Substitutions in a minibinder against a Pseudomonas aeruginosa glycosyltransferase

The target was a glycosyltransferase from Pseudomonas aeruginosa.

Target sequence: LLALTGVLGIGEGHLFHHRKARRLVSGDFAKSGSLFQDFHRVIGWSGTSGGYRFLYDIEIPLSHLFRDHPEWKLRIVSDRPPEFKVIPAEKVEFIRWTETNEVETIAGMDIGIMPLADDLWSRGKCSYKMLLYMACGLPVVVSEYGMNRDVLARGFIGYGAVDDEGWYESLAALVKDPEARVRAGQNGRDIIERHYSLDVVCDLWAMVIGSVAPGKGTR

Starting binder sequence: SLSEEEREKLFKKAFRHIMIIGKYAGGDSSEEQTEKLKKILETFIDFYSEGKMDELEKLMEEYAKKNGLSDDKVESMKLFLSVFESFA

A model of the two together, with the target as the first chain:
Amino acid sequence: LLALTGVLGIGEGHLFHHRKARRLVSGDFAKSGSLFQDFHRVIGWSGTSGGYRFLYDIEIPLSHLFRDHPEWKLRIVSDRPPEFKVIPAEKVEFIRWTETNEVETIAGMDIGIMPLADDLWSRGKCSYKMLLYMACGLPVVVSEYGMNRDVLARGFIGYGAVDDEGWYESLAALVKDPEARVRAGQNGRDIIERHYSLDVVCDLWAMVIGSVAPGKGTR
Amino acid sequence: SLSEEEREKLFKKAFRHIMIIGKYAGGDSSEEQTEKLKKILETFIDFYSEGKMDELEKLMEEYAKKNGLSDDKVESMKLFLSVFESFA
């Protein structure tokens, strides 16, 4: 039972630390020595405040989720605090983004979210943050548009959502199932490691580019 | 087509973000790999500036078919290209 104070479920910021993927960490322990002190679960969003309009679009299902699962909190990592109208301020932890804290603040989340709108601008948007959440071993819930759909199709890494009901149900499914969160996080890590190794991908692209480069000095 | 300022902004944004994911996916990159990435991004930006990203993807697919590259490698190249396009 002592193991549960340091187990992956305590202080969630350490559950999906990027070093875990390189070391296959199987157990974690609370640093404080208290079995359940500071125990909480984190749904997190990281982005610039220009993306807040997408976050506000799902404020209602988020507020319902926190009502139904009060041990869960919302972490916002951004350049300036959000202004939620429904979600109580005590449910929101704001962290000012810096280059040096980005990975640590994301690794401390239990579920990463990336809402987008279904419009022409958003359909071309990359899920860079989705990929970063996956690299940190987090399950994700994302708007199911554009590249997000393609990434979601690669394996169980979480859920895609397109409306309020979908957002609530997807988050609730992960909230209620810690084994699903671990499995989705591990699957996301595997996808990133398989497909986003710079050594391999850059070599492949260099070969493609070199094959079509025009010859020099030919006159 | 992109101005030199727009090219530099796109390059810096794409390079930074791709290096971050690469670090956490597979560890620190060597100086050689970093320089290779820079050259790849310059080429991607050239194609993007000319509106030829579809042509770039077609060239990649033709190369993969000709050289018998596995589906897994093709998917890795496609994901990488898609990440770049997201910053443009």

All structures and binding effects described here were computed, and none was measured.

1. H17F/L59K ranked about level with the starting binder, which remained the parent. At binder position 17, phenylalanine lay against target Y128 just as histidine had. Lysine kept leucine's contact with target V212, probably through the hydrocarbon stretch of its side chain.

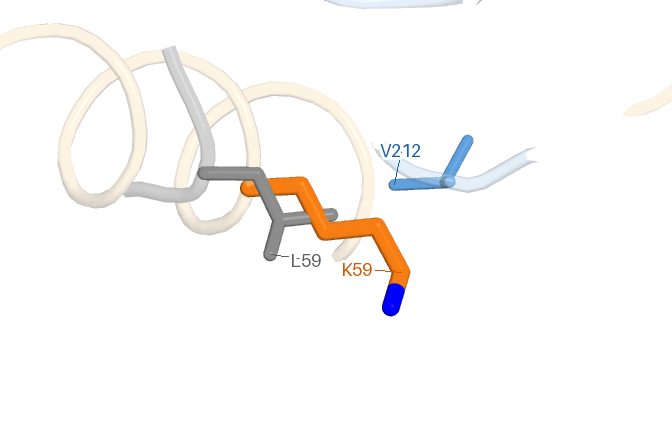
L59K beside target V212, with the old side chain in gray, the new one in orange and the target residue in blue. The close-ups each come from a single predicted structure, whose polar contacts are dashed; only those that persist from model to model count as bonds in the text.

2. I21T/S76Y decreased predicted affinity and was dropped. Binder I21 had rested on target Y128, L131 and Y196, whereas the smaller, polar threonine met target I10 in a shifted pose. Tyrosine gave up serine's hydrogen bond to target H195 and bonded to the backbone of target Y196 and S197. Either lost hydrophobic packing at 21 or added bulk at 76 could have displaced the binder.

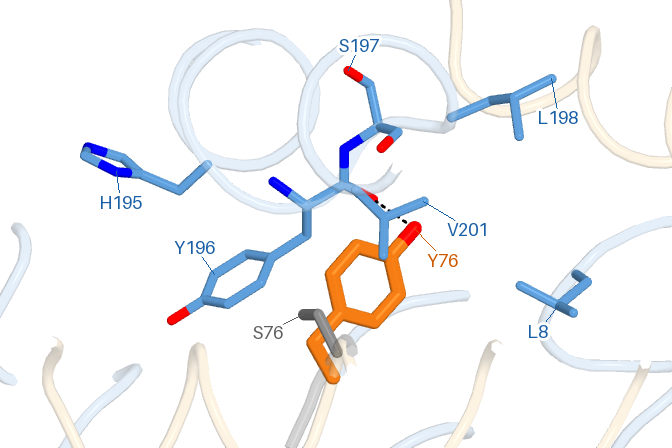
S76Y near target H195, Y196, S197 and V201, with the old binder laid onto the new pose.

3. I21L increased predicted affinity and became the parent. This first-helix leucine retained isoleucine's contacts with target Y128, L131 and Y196 and also reached L132. The two side chains are equal in size, so branching farther from the backbone probably suited this hydrophobic patch better.

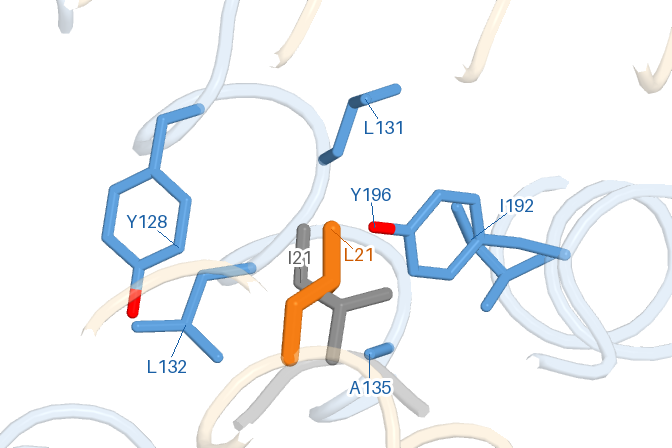
I21L among target Y128, L131, L132 and Y196.

4. G22Q/L59E/E75W ranked better, and all three substitutions were carried forward. Where glycine had only grazed the target, glutamine lay against target L198 and hydrogen-bonded to its backbone. Binder E59 stayed on target V212. In the fourth helix, tryptophan surrendered glutamate's salt bridge to target R154, still touched R154 and H195, and extended over M147, V151 and I191. Covering that nonpolar surface may have helped, but this mutant could not separate the contributions.

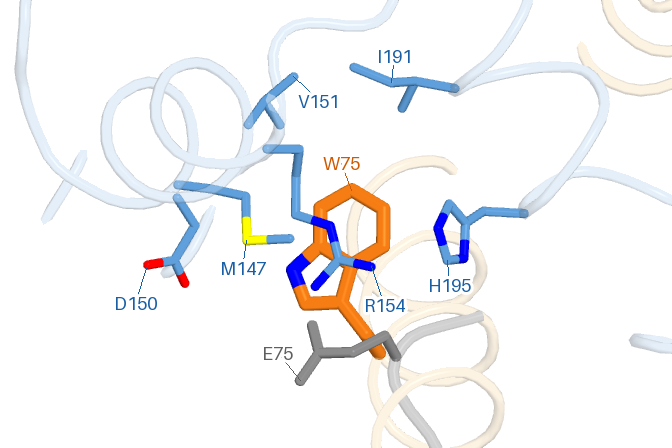
E75W with target M147, V151, R154, I191 and H195.

5. With F44M/F80V/S86L, predicted affinity hardly moved, and the parent was kept. Methionine took over phenylalanine's contact with target W205. Valine at binder position 80 still touched target Y196 and V201 but fell short of L198 and W205, while leucine at 86 gained target Y128. Losses and gains may have offset each other.

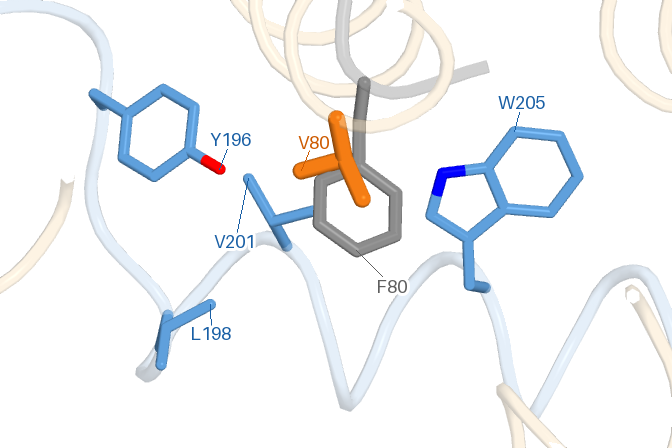
F80V beside target Y196, L198, V201 and W205.

6. R16K/M77L made no appreciable difference to the ranking and was set aside. Lysine, positively charged like arginine, preserved the salt bridge to target E99. Leucine at binder position 77 kept methionine's contacts with target L204 and W205 and added V208. Both substitutions conserved the local chemistry, which probably explained the tie.

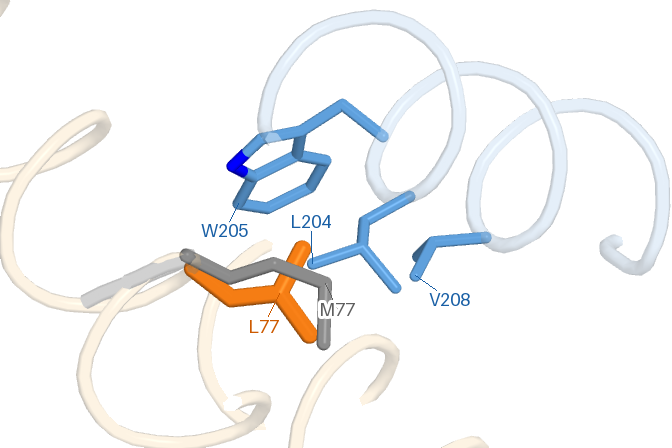
M77L next to target L204, W205 and V208.

7. K52R left predicted affinity essentially unchanged, so the parent stood. This third-helix lysine had only brushed target G217 and R219, and arginine made similarly faint contact with target K216. The position appeared too peripheral to matter much.

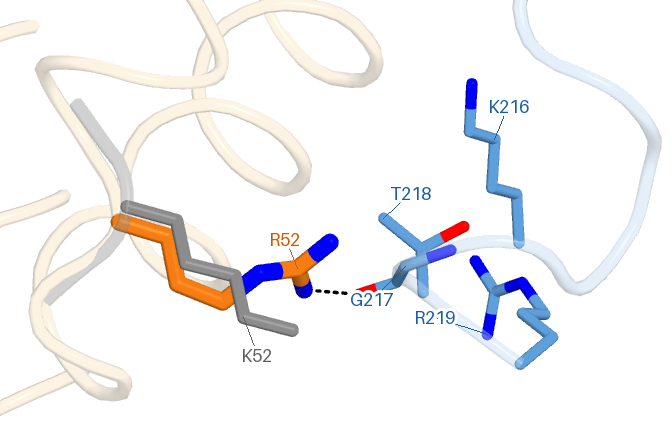
K52R near target K216, G217, T218 and R219.

8. Y24L/D72A ranked alongside the parent and was not retained. Leucine, like tyrosine, touched target V103 and A135, and the backbone hydrogen bond from binder position 24 to target R189 survived. Alanine removed aspartate's salt bridge to target R154, suggesting that this charge pair was dispensable here, although a new hydrogen bond from binder W75 to target D150 may have compensated.

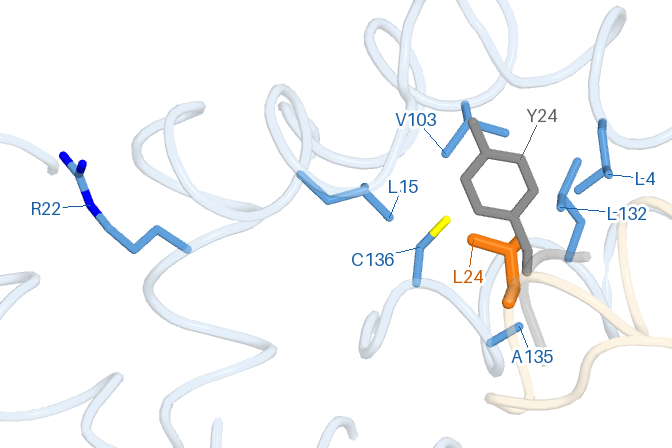
Y24L with target V103, L132, A135 and C136.

9. K52D/E85Y also tied with the parent, which stayed in place. Binder position 52 remained at the fringe of the target's C-terminal end, and position 85 skimmed target G124 and K125 before and after. Such loose contact probably explained why even a charge reversal was tolerated.

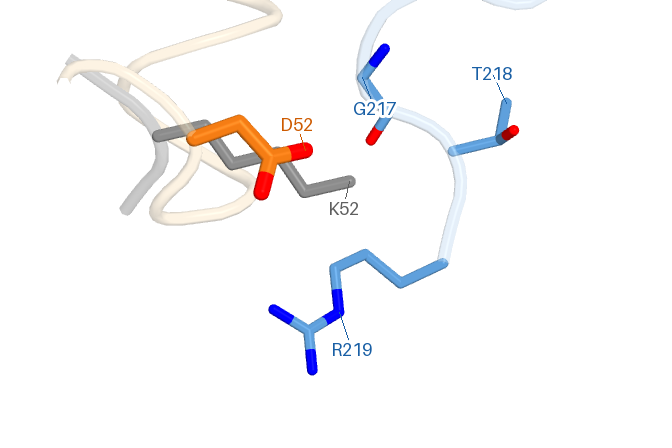
K52D near target G217, T218 and R219.

10. Predicted affinity held steady with Q33D/T43F, and neither substitution was kept. In the second helix, aspartate lost glutamine's hydrogen bond to target D199 and put a negative charge beside that acidic residue. Phenylalanine retained threonine's contact with target I209 and reached A213 and K216 as well, perhaps balancing a cost at binder position 33.

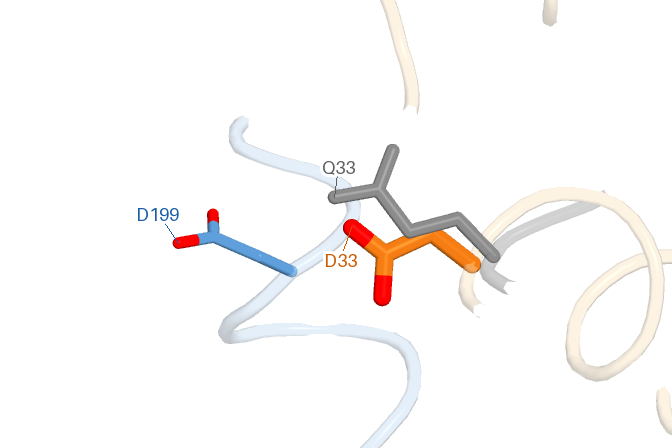
Q33D beside target D199.

11. Q33T/W75F increased predicted affinity and gave the next parent. Threonine hydrogen-bonded to target D199 as glutamine had, and also nestled against L198 and C202, consistent with its having both a hydroxyl and a methyl group. Phenylalanine covered much the same patch as tryptophan, losing target I191 and gaining D150. Binder I18 also acquired a backbone hydrogen bond to target Y196. The smaller side chains may have allowed closer seating, though neither was tested alone.

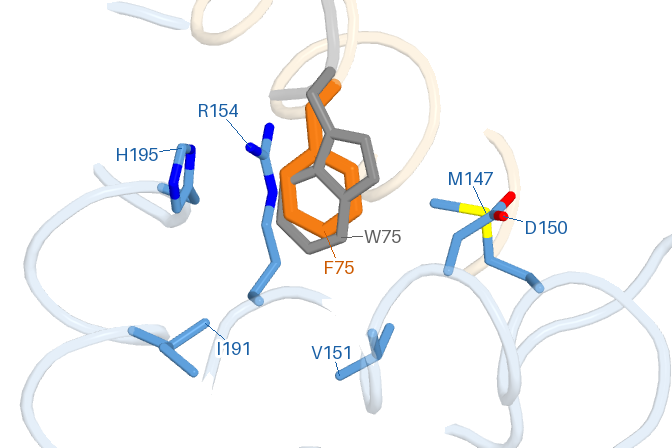
W75F among target M147, D150, V151, R154, I191 and H195.

12. Y63R ranked about the same as the new parent and was not adopted. Tyrosine in the third helix had lain across target M207, V208 and S211. Arginine exchanged target M207 for V212 and hydrogen-bonded to the S211 backbone. Binder N67 and L69 picked up target M207, so the packing seemed to have been redistributed.

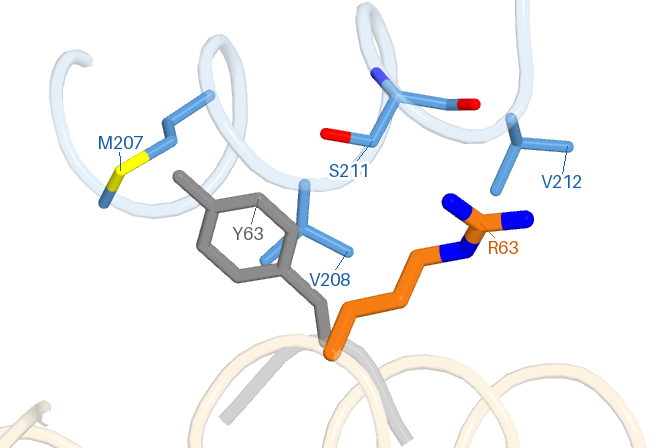
Y63R with target M207, V208, S211 and V212.

13. M77L/E85M brought no real change in predicted affinity, leaving the parent in place. Leucine again added target V208 to the L204 and W205 contacts, again without evident benefit. Methionine at binder position 85 loosened the contact that glutamate had made with target K125 in this parent, at no apparent net cost.

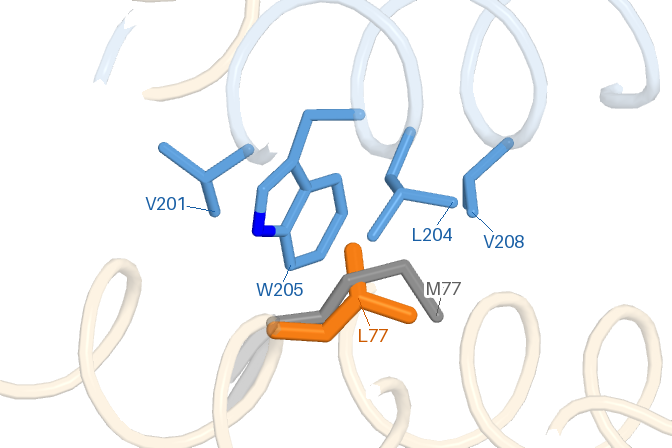
M77L beside target V201, L204, W205 and V208.

14. Q22G/D72E was roughly equal to the parent in rank and was not carried on. Returning to glycine removed the hydrogen bond to the target L198 backbone, so binder Q22 appeared not to be essential, at least alongside E72. Glutamate kept aspartate's salt bridge to target R154, lost the one to R194 and gained a hydrogen bond to H195.

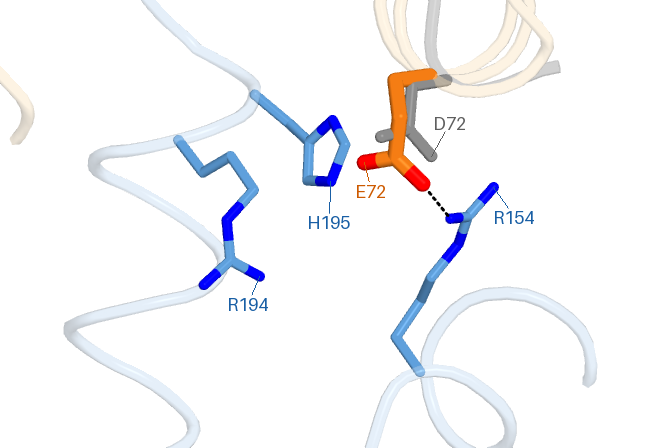
D72E near target R154, R194 and H195.

15. Q22S/D72N/S76P ranked worse and was discarded. Serine at binder position 22 touched target L198 without glutamine's hydrogen bond, and neutral asparagine lost the salt bridges to target R154 and R194. Proline removed the hydrogen bonds from binder position 76 to target H195 and, lacking a backbone amide hydrogen, may have distorted the fourth helix. Earlier mutants had tolerated changes at 22 and 72, making proline a plausible but unproven cause.

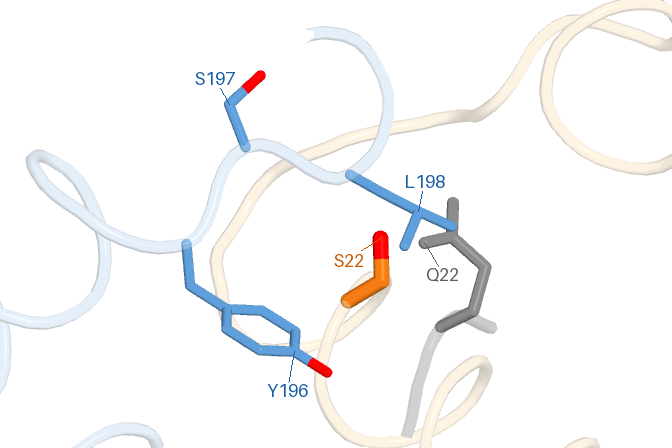
Q22S beside target Y196, S197 and L198.

16. I40V/L79R decreased predicted affinity sharply, and the parent was retained. The shorter valine still met target W205 and I209 but lost C202. Binder L79 had rested on target L131 and M147, whereas arginine lay against M147 and Y196. Binder I18 and L21 lost interactions with target Y196, and binder T33 lost its hydrogen bond to target D199. Placing a charge in this largely nonpolar area may have been costly, but its effect could not be separated from that of the thinner packing at 40.

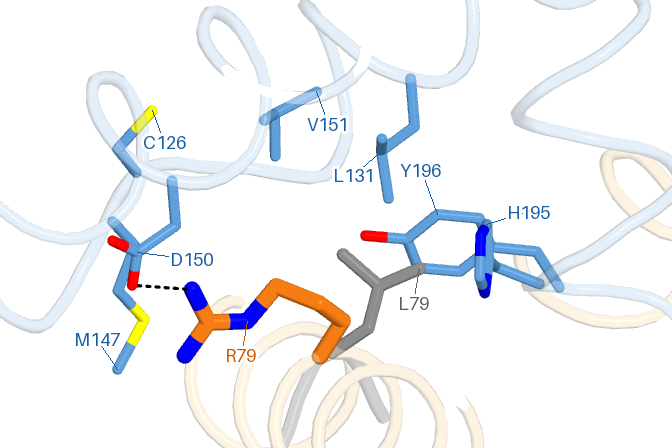
L79R among target L131, M147, H195 and Y196.

The best design overall was mutant 11, which differed from the start by I21L/G22Q/Q33T/L59E/E75F. It ranked far better than the starting binder, and its interface was predicted with confidence.

Final binder sequence: SLSEEEREKLFKKAFRHIMILQKYAGGDSSEETTEKLKKILETFIDFYSEGKMDELEKEMEEYAKKNGLSDDKVFSMKLFLSVFESFA

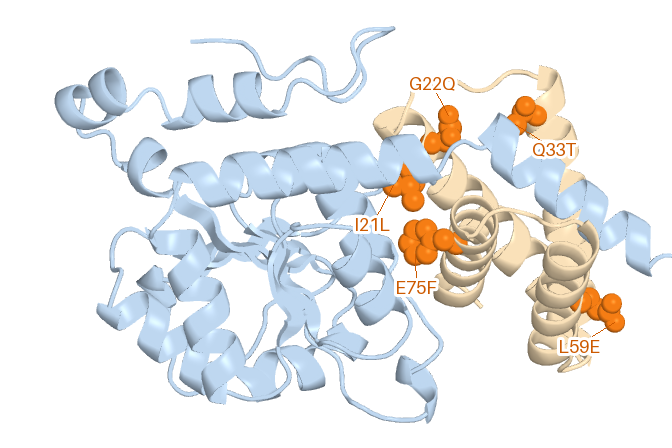
The final complex, with the target in pale blue, the binder in pale orange and side chains that differ from the start as orange spheres.

Against this target, the predictions favored well-fitted hydrophobic side chains bordered by hydrogen bonds. The clearest preference was for leucine at binder position 21, facing target Y128, L131, L132 and Y196. An aromatic residue at 75, over target M147 and V151, featured in both other improvements, and the best combination paired phenylalanine there with threonine at 33, bonded to target D199. Binder I40, F44, L56, M60, M77, F80 and L81 surrounded target W205, where several nonpolar replacements were tolerated without gain. The best design also kept a small hydrogen-bonding serine at 76 against target H195 and leucine at 79 against target L131 and M147.

Binder positions 52, 59, 63 and 85 accepted quite different side chains, and the salt bridges from 72 seemed at least partly expendable. The predictions disfavored mutants carrying a small polar residue at 21, tyrosine or proline at 76, or a shortened side chain at 40 together with arginine at 79, although each of these was seen only in combination with other substitutions.